# Side-chain swaps in a minibinder against an RsmD family RNA methyltransferase

The starting design is a 64-residue minibinder that lays two helices against its target, a bacterial RNA methyltransferase of the RsmD family. All structures and binding effects described here come from computer prediction, and none is a laboratory measurement.

Target sequence: MRVIAGRFKGRRLAPAPPGVRPTSDRVRERLFAVLEPALAGVRVLDLCCGTGALGIEALSRGAASALFVDRSAPSLAVLERNLAPLRAAAPELAMAVRRAEAVDFVRRQWPSPAPGLVFLDPPYGEPLGPALLTALAERRPARVVYESEDRDVDAPAGLVIERVLRFGDTRVTLLRGGEAP

Starting binder: NENEELKKFYEEIIAELYGEIKDALDFLEDNPDASEEQIKFAKSRIKNLEGLIDALKKELSELQ

The two are predicted to dock like this:
């Protein structure tokens, strides 16, 4: 897997830990084509970040900072492997890593200043995704990118679905803070 | 042997993380005029890396 575009284009990302499903390059390419106008100068929060592919692509394309959150020690260790050469190449970019449970992080450690873009890629087949959306709605985030299995997403009060992208059995739902019309 | 490959992964990544701690400590030693923000970031990074290593060592011990 490689960074697709931007200042880190072509840099290799280390493979996911043994037994962890890799992230699709096609999903990243199509998603970031949609996100491109909104990336310059943005503070990114990458929740359930895994090896950091989404947050790293955002940094490469002009995000000002990324905070990576995951509960998995082996995933964060691979993330640190990926970030090391990027920190050396771009010492001005803030790249922070936290090992934490994502719902608890949103409710107790919400960053200040607030992120302008939140990636949310929880493990499939668990109720974590809906719980995270509910917690995020309480923070009124500017923009949320929710990756999930291809199934209907119920936006909680406080979030509005703006766009749905489908990639085989993967769905990416773009949401913003606000009330449905 | 899947268990042996996973143990080797843990051992290798732990060694790399100790290298990252050394680099952060070297930064602090080599840059006595660094800003308060840079110093705070480096110290926070070391603490987070230590916590990550501890978690990985615990998981590694459970594979044995």
């Amino acid at each position: 897997m490689r960074v697709i575009a931007g200042r880190f284009k072509g840099r290799r990302l280390a493979p996911a830990p043994p037994g962890v499903r890799p992230t699709s390059d096609r999903v990243r390419e199509r998603l970031f084509a949609v996100l491109e106008p909104a990336l310059a100068g943005v503070r990114v929060l990458d929740l359930c970040c895994g090896t950091g592919a989404l947050g790293i692509e955002a940094l490469s394309r002009g995000a000002a900072s990324a905070l990576f959150v995951d509960r998995s020690a082996p995933s964060l260790a691979v993330l640190e492997r990926n970030l090391a050469p990027l920190r050396a190449a771009a010492p001005e970019l803030a790249m922070a890593v936290r090992r934490a449970e994502a719902v608890d992080f949103v409710r107790r450690q919400w960053p200040s200043p607030a992120p302008g873009l939140v990636f949310l890629d929880p493990p499939y087949g668990e109720p974590l995704g809906p719980a995270l959306l509910t917690a995020l709605a309480e923070r009124r985030p500017a923009r949320v990118v929710y990756e999930s299995e291809d199934r209907d997403v119920d936006a909680p009060a406080g979030l509005v679905i703006e766009r749905v992208l489908r990639f085989g059995d993967t769905r990416v739902t773009l949401l913003r803070g606000g009330e449905a019309p | 042997n899947e268990n042996e490959e996973l143990k080797k992964f843990y051992e290798e990544i732990i060694a790399e993380l100790y290298g990252e701690i050394k680099d952060a400590l070297d930064f602090l030693e080599d840059n006595p005029d660094a800003s308060e923000e840079q110093i705070k970031f480096a110290k926070s990074r070391i603490k987070n890396l230590e916590g990550l290593i501890d978690a990985l060592k615990k998981e590694l011990s459970e594979l044995q």

On the binder's first helix, Leu6 touches the target's Pro18, while Phe9 nestles among Pro17, Pro18, Pro74 and Val78. The binder's Tyr10, Ile13 and Leu17 follow the target helix that carries Pro74, Ala77, Glu80 and Arg81, and its Glu16 forms a salt bridge with Arg81.

On the binder's second helix, Leu49, Leu52 and Leu56 cover the target surface from Glu80 back to Ala73. The binder's Arg45 pairs with the target's Glu80 but also lies against the positive Arg87. Its Asn48 hydrogen-bonds to the backbone of the target's Val97, and its Ala55 rests on Arg99.

Each design below applies its swaps to the running best and is compared with it. Swaps always refer to binder positions.

## E2M and E20L

What happens when two glutamates on the first helix become hydrophobic, through E2M and E20L? The design comes out ahead in the prediction. Glu2 had no lasting contact with the target, whereas Met2 reaches the target's Pro18. Glu20 only grazed the target's Ala84, whereas Leu20 rests against its Glu80.

Both swaps add packing, and E20L also removes a negative charge near an acidic target residue. Either could account for the gain. Both are carried forward in the new running best.

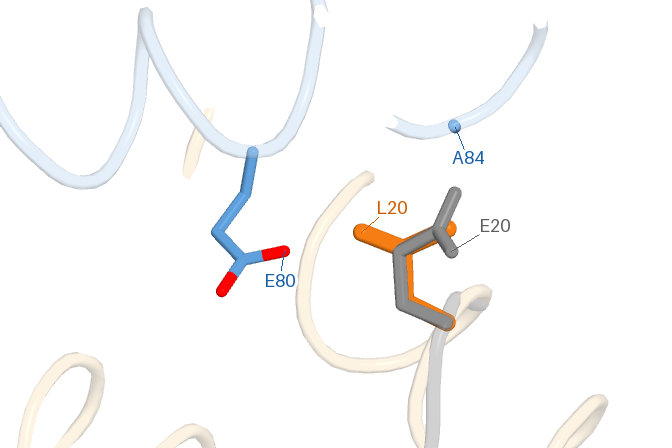
The E20L swap beside the target's Glu80 and Ala84, with the old side chain in gray, the new one in orange and target residues in blue. These views use one predicted model apiece and draw its polar contacts as dashes; the description keeps to bonds found in a majority of the models.

## L17Y and A55L

How does the binder respond to larger side chains, with L17Y on the first helix and A55L on the second? The predicted loss is large, and the model finds no reliable placement for the binder. Leu17 had packed against the target's Ala77 and Glu80, and Ala55 had brushed Ala73 and Arg99. Extra bulk may hold the helices away from the target, though neither swap can be singled out.

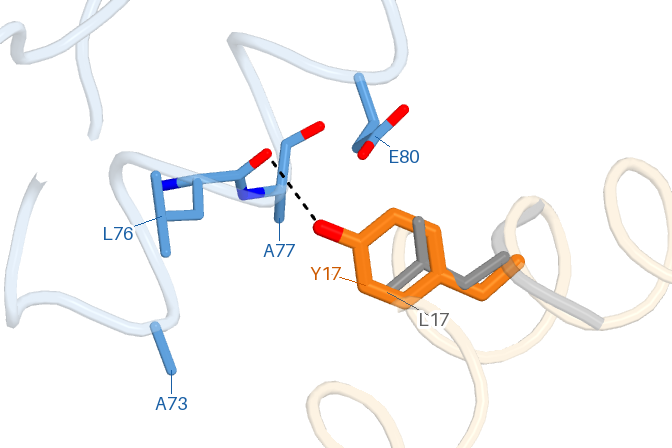
The L17Y swap with the target's Ala73, Leu76, Ala77 and Glu80.

## L20Q and L56S

What follows when L20Q and L56S turn two leucines polar? This design falls far behind in the prediction. Gln20 still lies against the target's Glu80 and adds a hydrogen bond to its backbone. Ser56, however, loses the hold that Leu56 had on the target's Ala73 and Pro74. That lost nonpolar contact is the likelier cause, since serine is short and offers little to a proline ring.

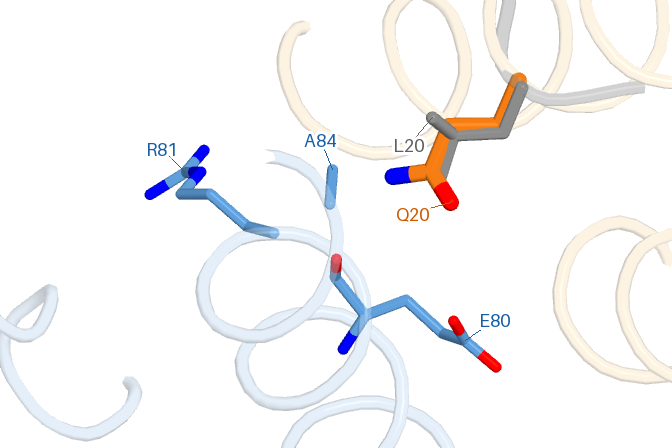
The L20Q swap with the target's Glu80, Arg81 and Ala84.

## M2Q and F9S

What do M2Q and F9S do near the start of the first helix? They are predicted to impair binding severely, leaving no dependable bound arrangement. Met2 had touched only the target's Pro18, but Phe9 had bridged the Pro17–Pro18 loop and the helix bearing Pro74 and Val78. Aromatic rings stack well on prolines, and serine cannot fill that space, so F9S is the stronger suspect.

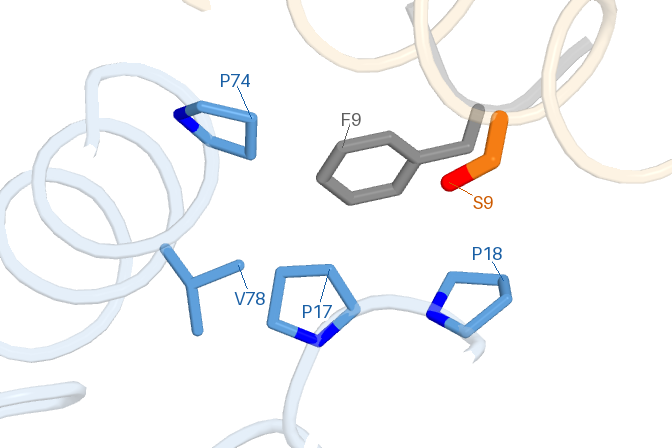
The F9S swap with the target's Pro17, Pro18, Pro74 and Val78.

## F9M and A55S

How does the design fare with methionine at position 9, F9M, alongside A55S? It comes out far behind in the prediction, with its position on the target uncertain. Methionine is hydrophobic, but it is flexible and lacks the flat face that Phe9 presented to the target's prolines. Ala55 had only a faint contact with the target's Ala73 and Arg99, so the missing ring seems the better explanation, although serine's weaker preference for helices could contribute.

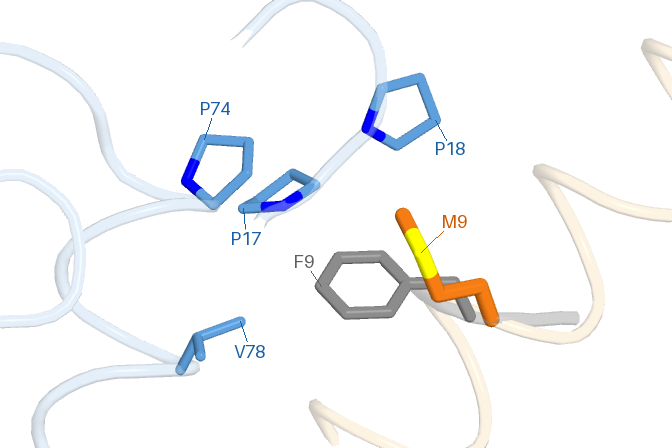
The F9M swap with the target's Pro17, Pro18, Pro74 and Val78.

## F9D and L20H

What is the effect of combining F9D with L20H? The result is a large predicted loss, and no trustworthy complex emerges. Aspartate would put a charge in the nonpolar site that Phe9 occupied, with no partner to offset the cost of shedding water. Histidine also replaces the Leu20 that lay on the target's Glu80, so the damage may be shared.

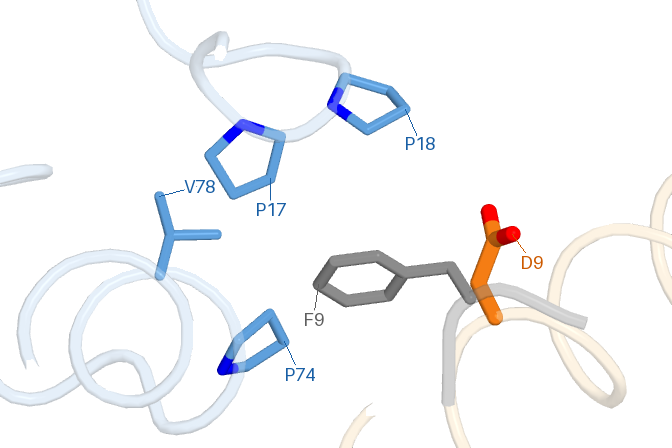
The F9D swap with the target's Pro17, Pro18, Pro74 and Val78.

## S44E and E59D

Do S44E and E59D, both on the second helix, shift the balance? Predicted binding is about unchanged. Ser44 had skimmed the target's Arg98, and Glu44 finds no stable partner. Glu59 had leaned on the target's Pro74, which the shorter Asp59 hardly reaches. The binder's Met2 also loses its contact with Pro18. These peripheral contacts appear to matter little, and the running best stays as it is.

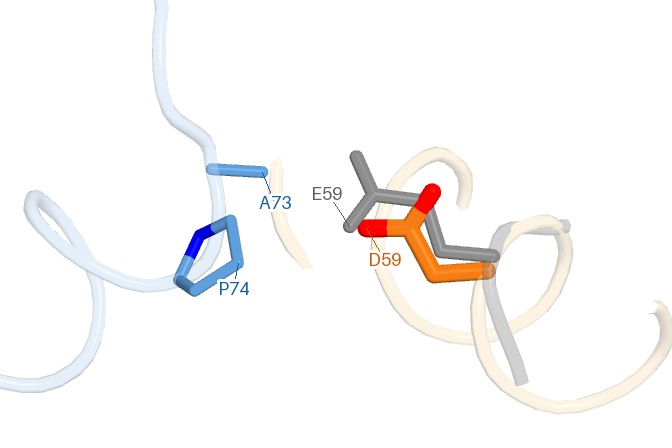
The E59D swap with the target's Ala73 and Pro74.

## F9L and L49A

Where do F9L and L49A, two moves to smaller hydrophobic residues, leave the design? They leave it far behind in the prediction, without a convincing pose. Leucine keeps position 9 nonpolar but gives up the ring that lay among the target's prolines. Alanine removes most of the side chain with which Leu49 met the target's Glu80. Either could leave a gap in the interface.

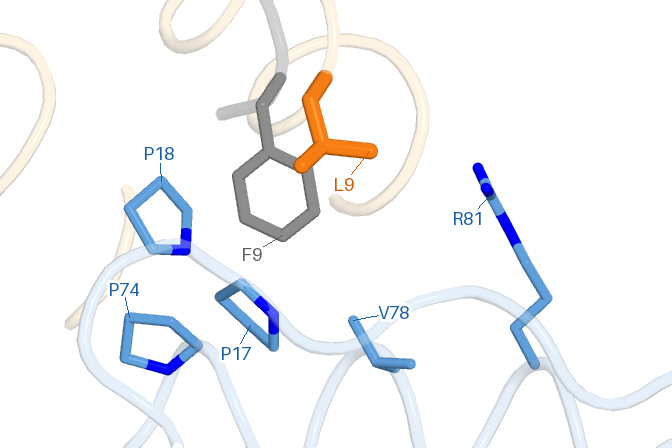
The F9L swap with the target's Pro17, Pro18, Pro74, Val78 and Arg81.

## E12K and R45E

What comes of reversing a charge on each helix, with E12K and R45E? The pair is predicted to improve binding. Arg45 had been attracted to the target's Glu80 while crowding its Arg87. Glu45 turns this around, forming a salt bridge with Arg87 while sitting near the like-charged Glu80. Glu12 had no regular contact, and Lys12 lies near the target's positive Arg81, which does not explain a gain.

Packing shifts too. The binder's Ile13 gains contact with Val78, Glu16 with Arg81 and Phe41 with Arg87, while Met2 leaves Pro18 and Leu17 leaves Glu80. A slightly better seating of the helices may be the benefit. Both swaps join the running best.

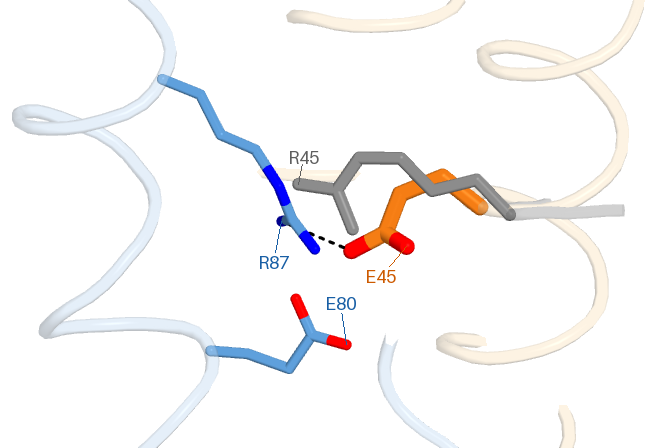
The R45E swap with the target's Glu80 and Arg87.

## L6P and L20H

How do L6P and L20H affect the first helix's fit? The prediction shows a large loss. Leu6 had touched the target's Pro18, and Pro6 does not. Proline also lacks the backbone hydrogen that helical bonding needs, so it may distort the turn before Phe9.

His20 keeps the contact with the target's Glu80, which makes L6P the more probable cause. Elsewhere the binder's Leu17 slides from Ala77 to Glu80, Glu59 meets Pro74, and Glu16 and Phe41 lose their packing on Arg81 and Arg87.

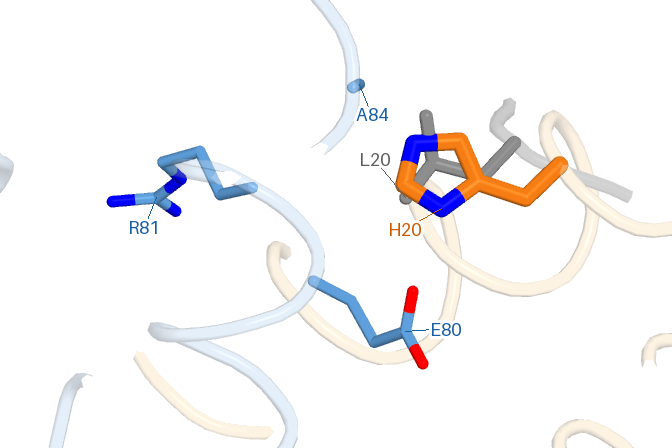
The L20H swap with the target's Glu80, Arg81 and Ala84.

## E16Q and A42V

What changes with E16Q on the first helix and A42V on the second? The design comes out behind in the prediction. Gln16 lies against the target's Arg81 as Glu16 did, but a neutral amide cannot form the salt bridge. Position 42 has no sustained target contact as either alanine or valine. The lost charge pair is the natural explanation, though valine may also suit the helix less well.

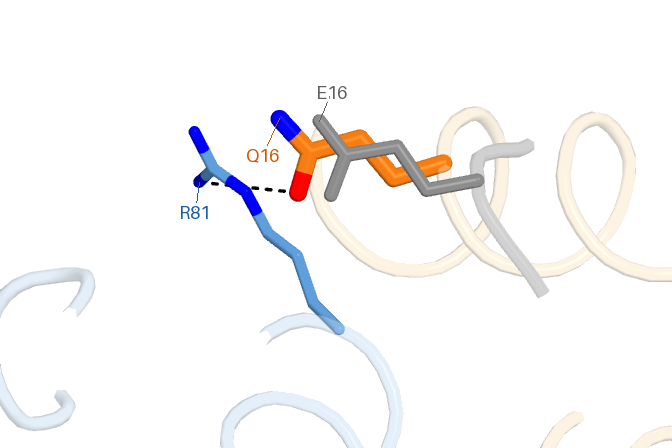
The E16Q swap with the target's Arg81.

## L20F and L52Q

What does the model make of L20F together with L52Q? It predicts a large loss, even though both new residues find partners. Phe20 extends beyond Leu20's contact with the target's Glu80 to Arg81 and Ala84. Gln52 hydrogen-bonds to Glu80, but abandons Leu52's packing on Ala73 and Leu76.

The binder's Leu17 gains contact with Glu80, while Ile13, Glu16 and Phe41 lose packing on Val78, Arg81 and Arg87, respectively. A hydrogen bond is probably a poor trade for covering this nonpolar patch, although the bulky Phe20 could also be displacing the helix.

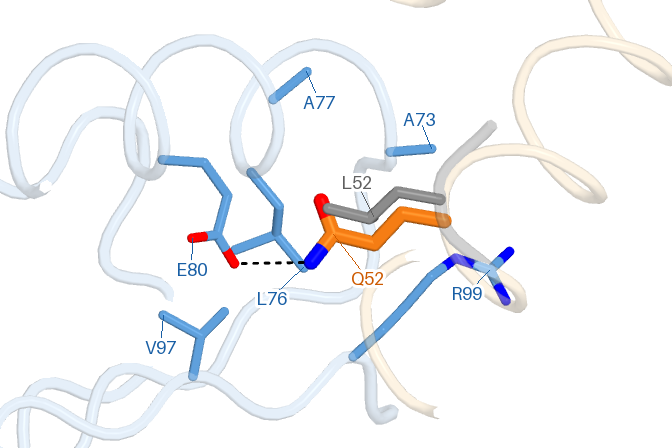
The L52Q swap with the target's Ala73, Leu76, Ala77, Glu80, Val97 and Arg99.

## E45R and A55D

What if E45R restores the original arginine while A55D adds an acid? Together they are predicted to impair binding. Arg45 trades the salt bridge with the target's Arg87 for one with Glu80, and the binder's Phe41 loses contact with Arg87. Asp55 packs against and pairs with the target's Arg99, which Ala55 scarcely reached. The binder's Glu59 also pairs with Arg99, and Leu52 gains Ala77.

These added contacts do not explain a loss. Aspartate's poor fit in helices, or the return of a positive charge beside Arg87, may outweigh them.

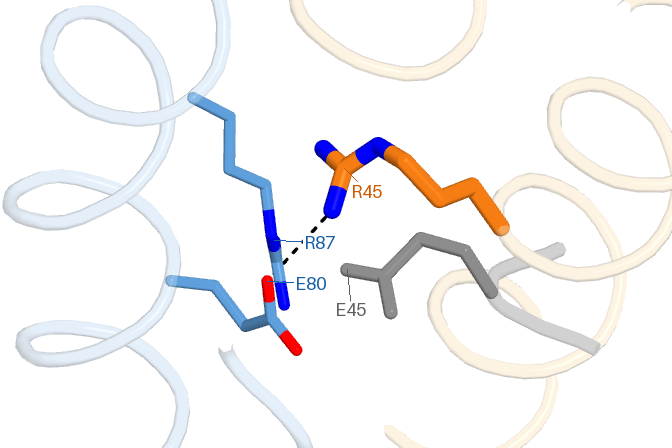
The E45R swap with the target's Glu80 and Arg87.

## F41S and E45R

How does the same E45R swap behave when paired with F41S? This design comes out about level in the prediction, so the running best is kept. Ser41 loses Phe41's contact with the target's Arg87. Arg45 packs against Arg87 despite their like charges, and forms no salt bridge.

Neither the ring at 41 nor the acid at 45 therefore appears essential. This points toward A55D in the previous design's loss, and cautions against crediting R45E alone for the earlier gain.

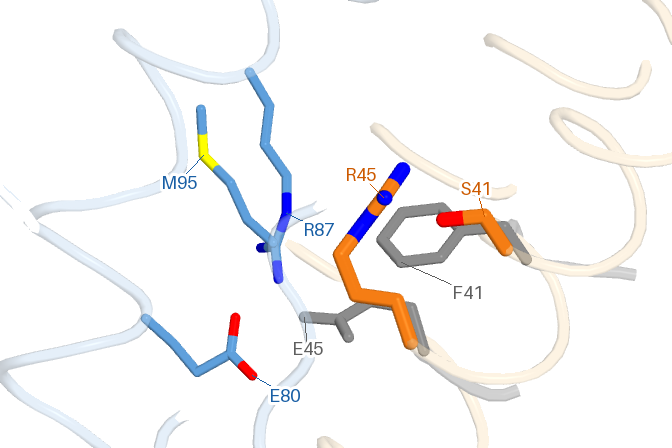
The E45R and F41S swaps with the target's Glu80, Arg87 and Met95.

## F9V and L52I

What results from F9V and L52I, which both introduce side chains that branch near the backbone? They bring a large predicted loss. Ile52 preserves Leu52's contacts with the target's Ala73 and Leu76 and adds Ala77. Val9 holds none of Phe9's contacts with Pro17, Pro18, Pro74 and Val78, and the binder's Ile13 loses Val78 too. The emptied site at position 9 is the most plausible cause.

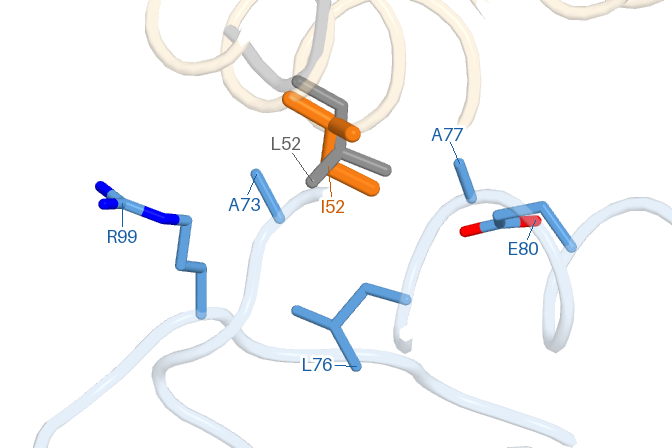
The L52I swap with the target's Ala73, Leu76, Ala77, Glu80 and Arg99.

## What this target wants from a binder

The best design overall carries E2M, E12K, E20L and R45E. It comes out far ahead of the start in the prediction, and its interface is modelled with confidence.

Final binder: NMNEELKKFYEKIIAELYGLIKDALDFLEDNPDASEEQIKFAKSEIKNLEGLIDALKKELSELQ

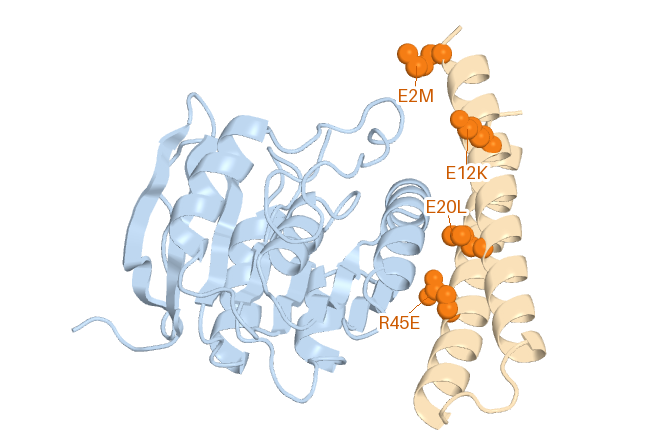
The whole final complex, with the target in pale blue, the binder in pale orange and the side chains that differ from the start as orange spheres.

Most consistently, the predictions favor phenylalanine at binder position 9, set among the target's Pro17, Pro18, Pro74 and Val78. Every design that replaces it falls far behind in the prediction, even with another hydrophobic residue, although each also carries a second swap.

Around that ring, they favor aliphatic side chains: Leu6 on the target's Pro18, Ile13 and Leu17 by Ala77, Leu20 and Leu49 against Glu80, and Leu52 and Leu56 over Ala73, Leu76 and Pro74. They also favor an acid at binder position 16 to pair with the target's Arg81. The binder's Asn48 retains its hydrogen bond to the backbone of Val97, but is never varied. Positions 41, 44, 45 and 59 appear more tolerant, and Met2 has no lasting contact in the final complex.

With the caution that paired swaps demand, the predictions argue against proline in the first helix, added bulk at 17 or 55, aspartate at 55, and polar residues at 52 or 56. On this target they favor preserving close nonpolar packing over trading it for a new hydrogen bond.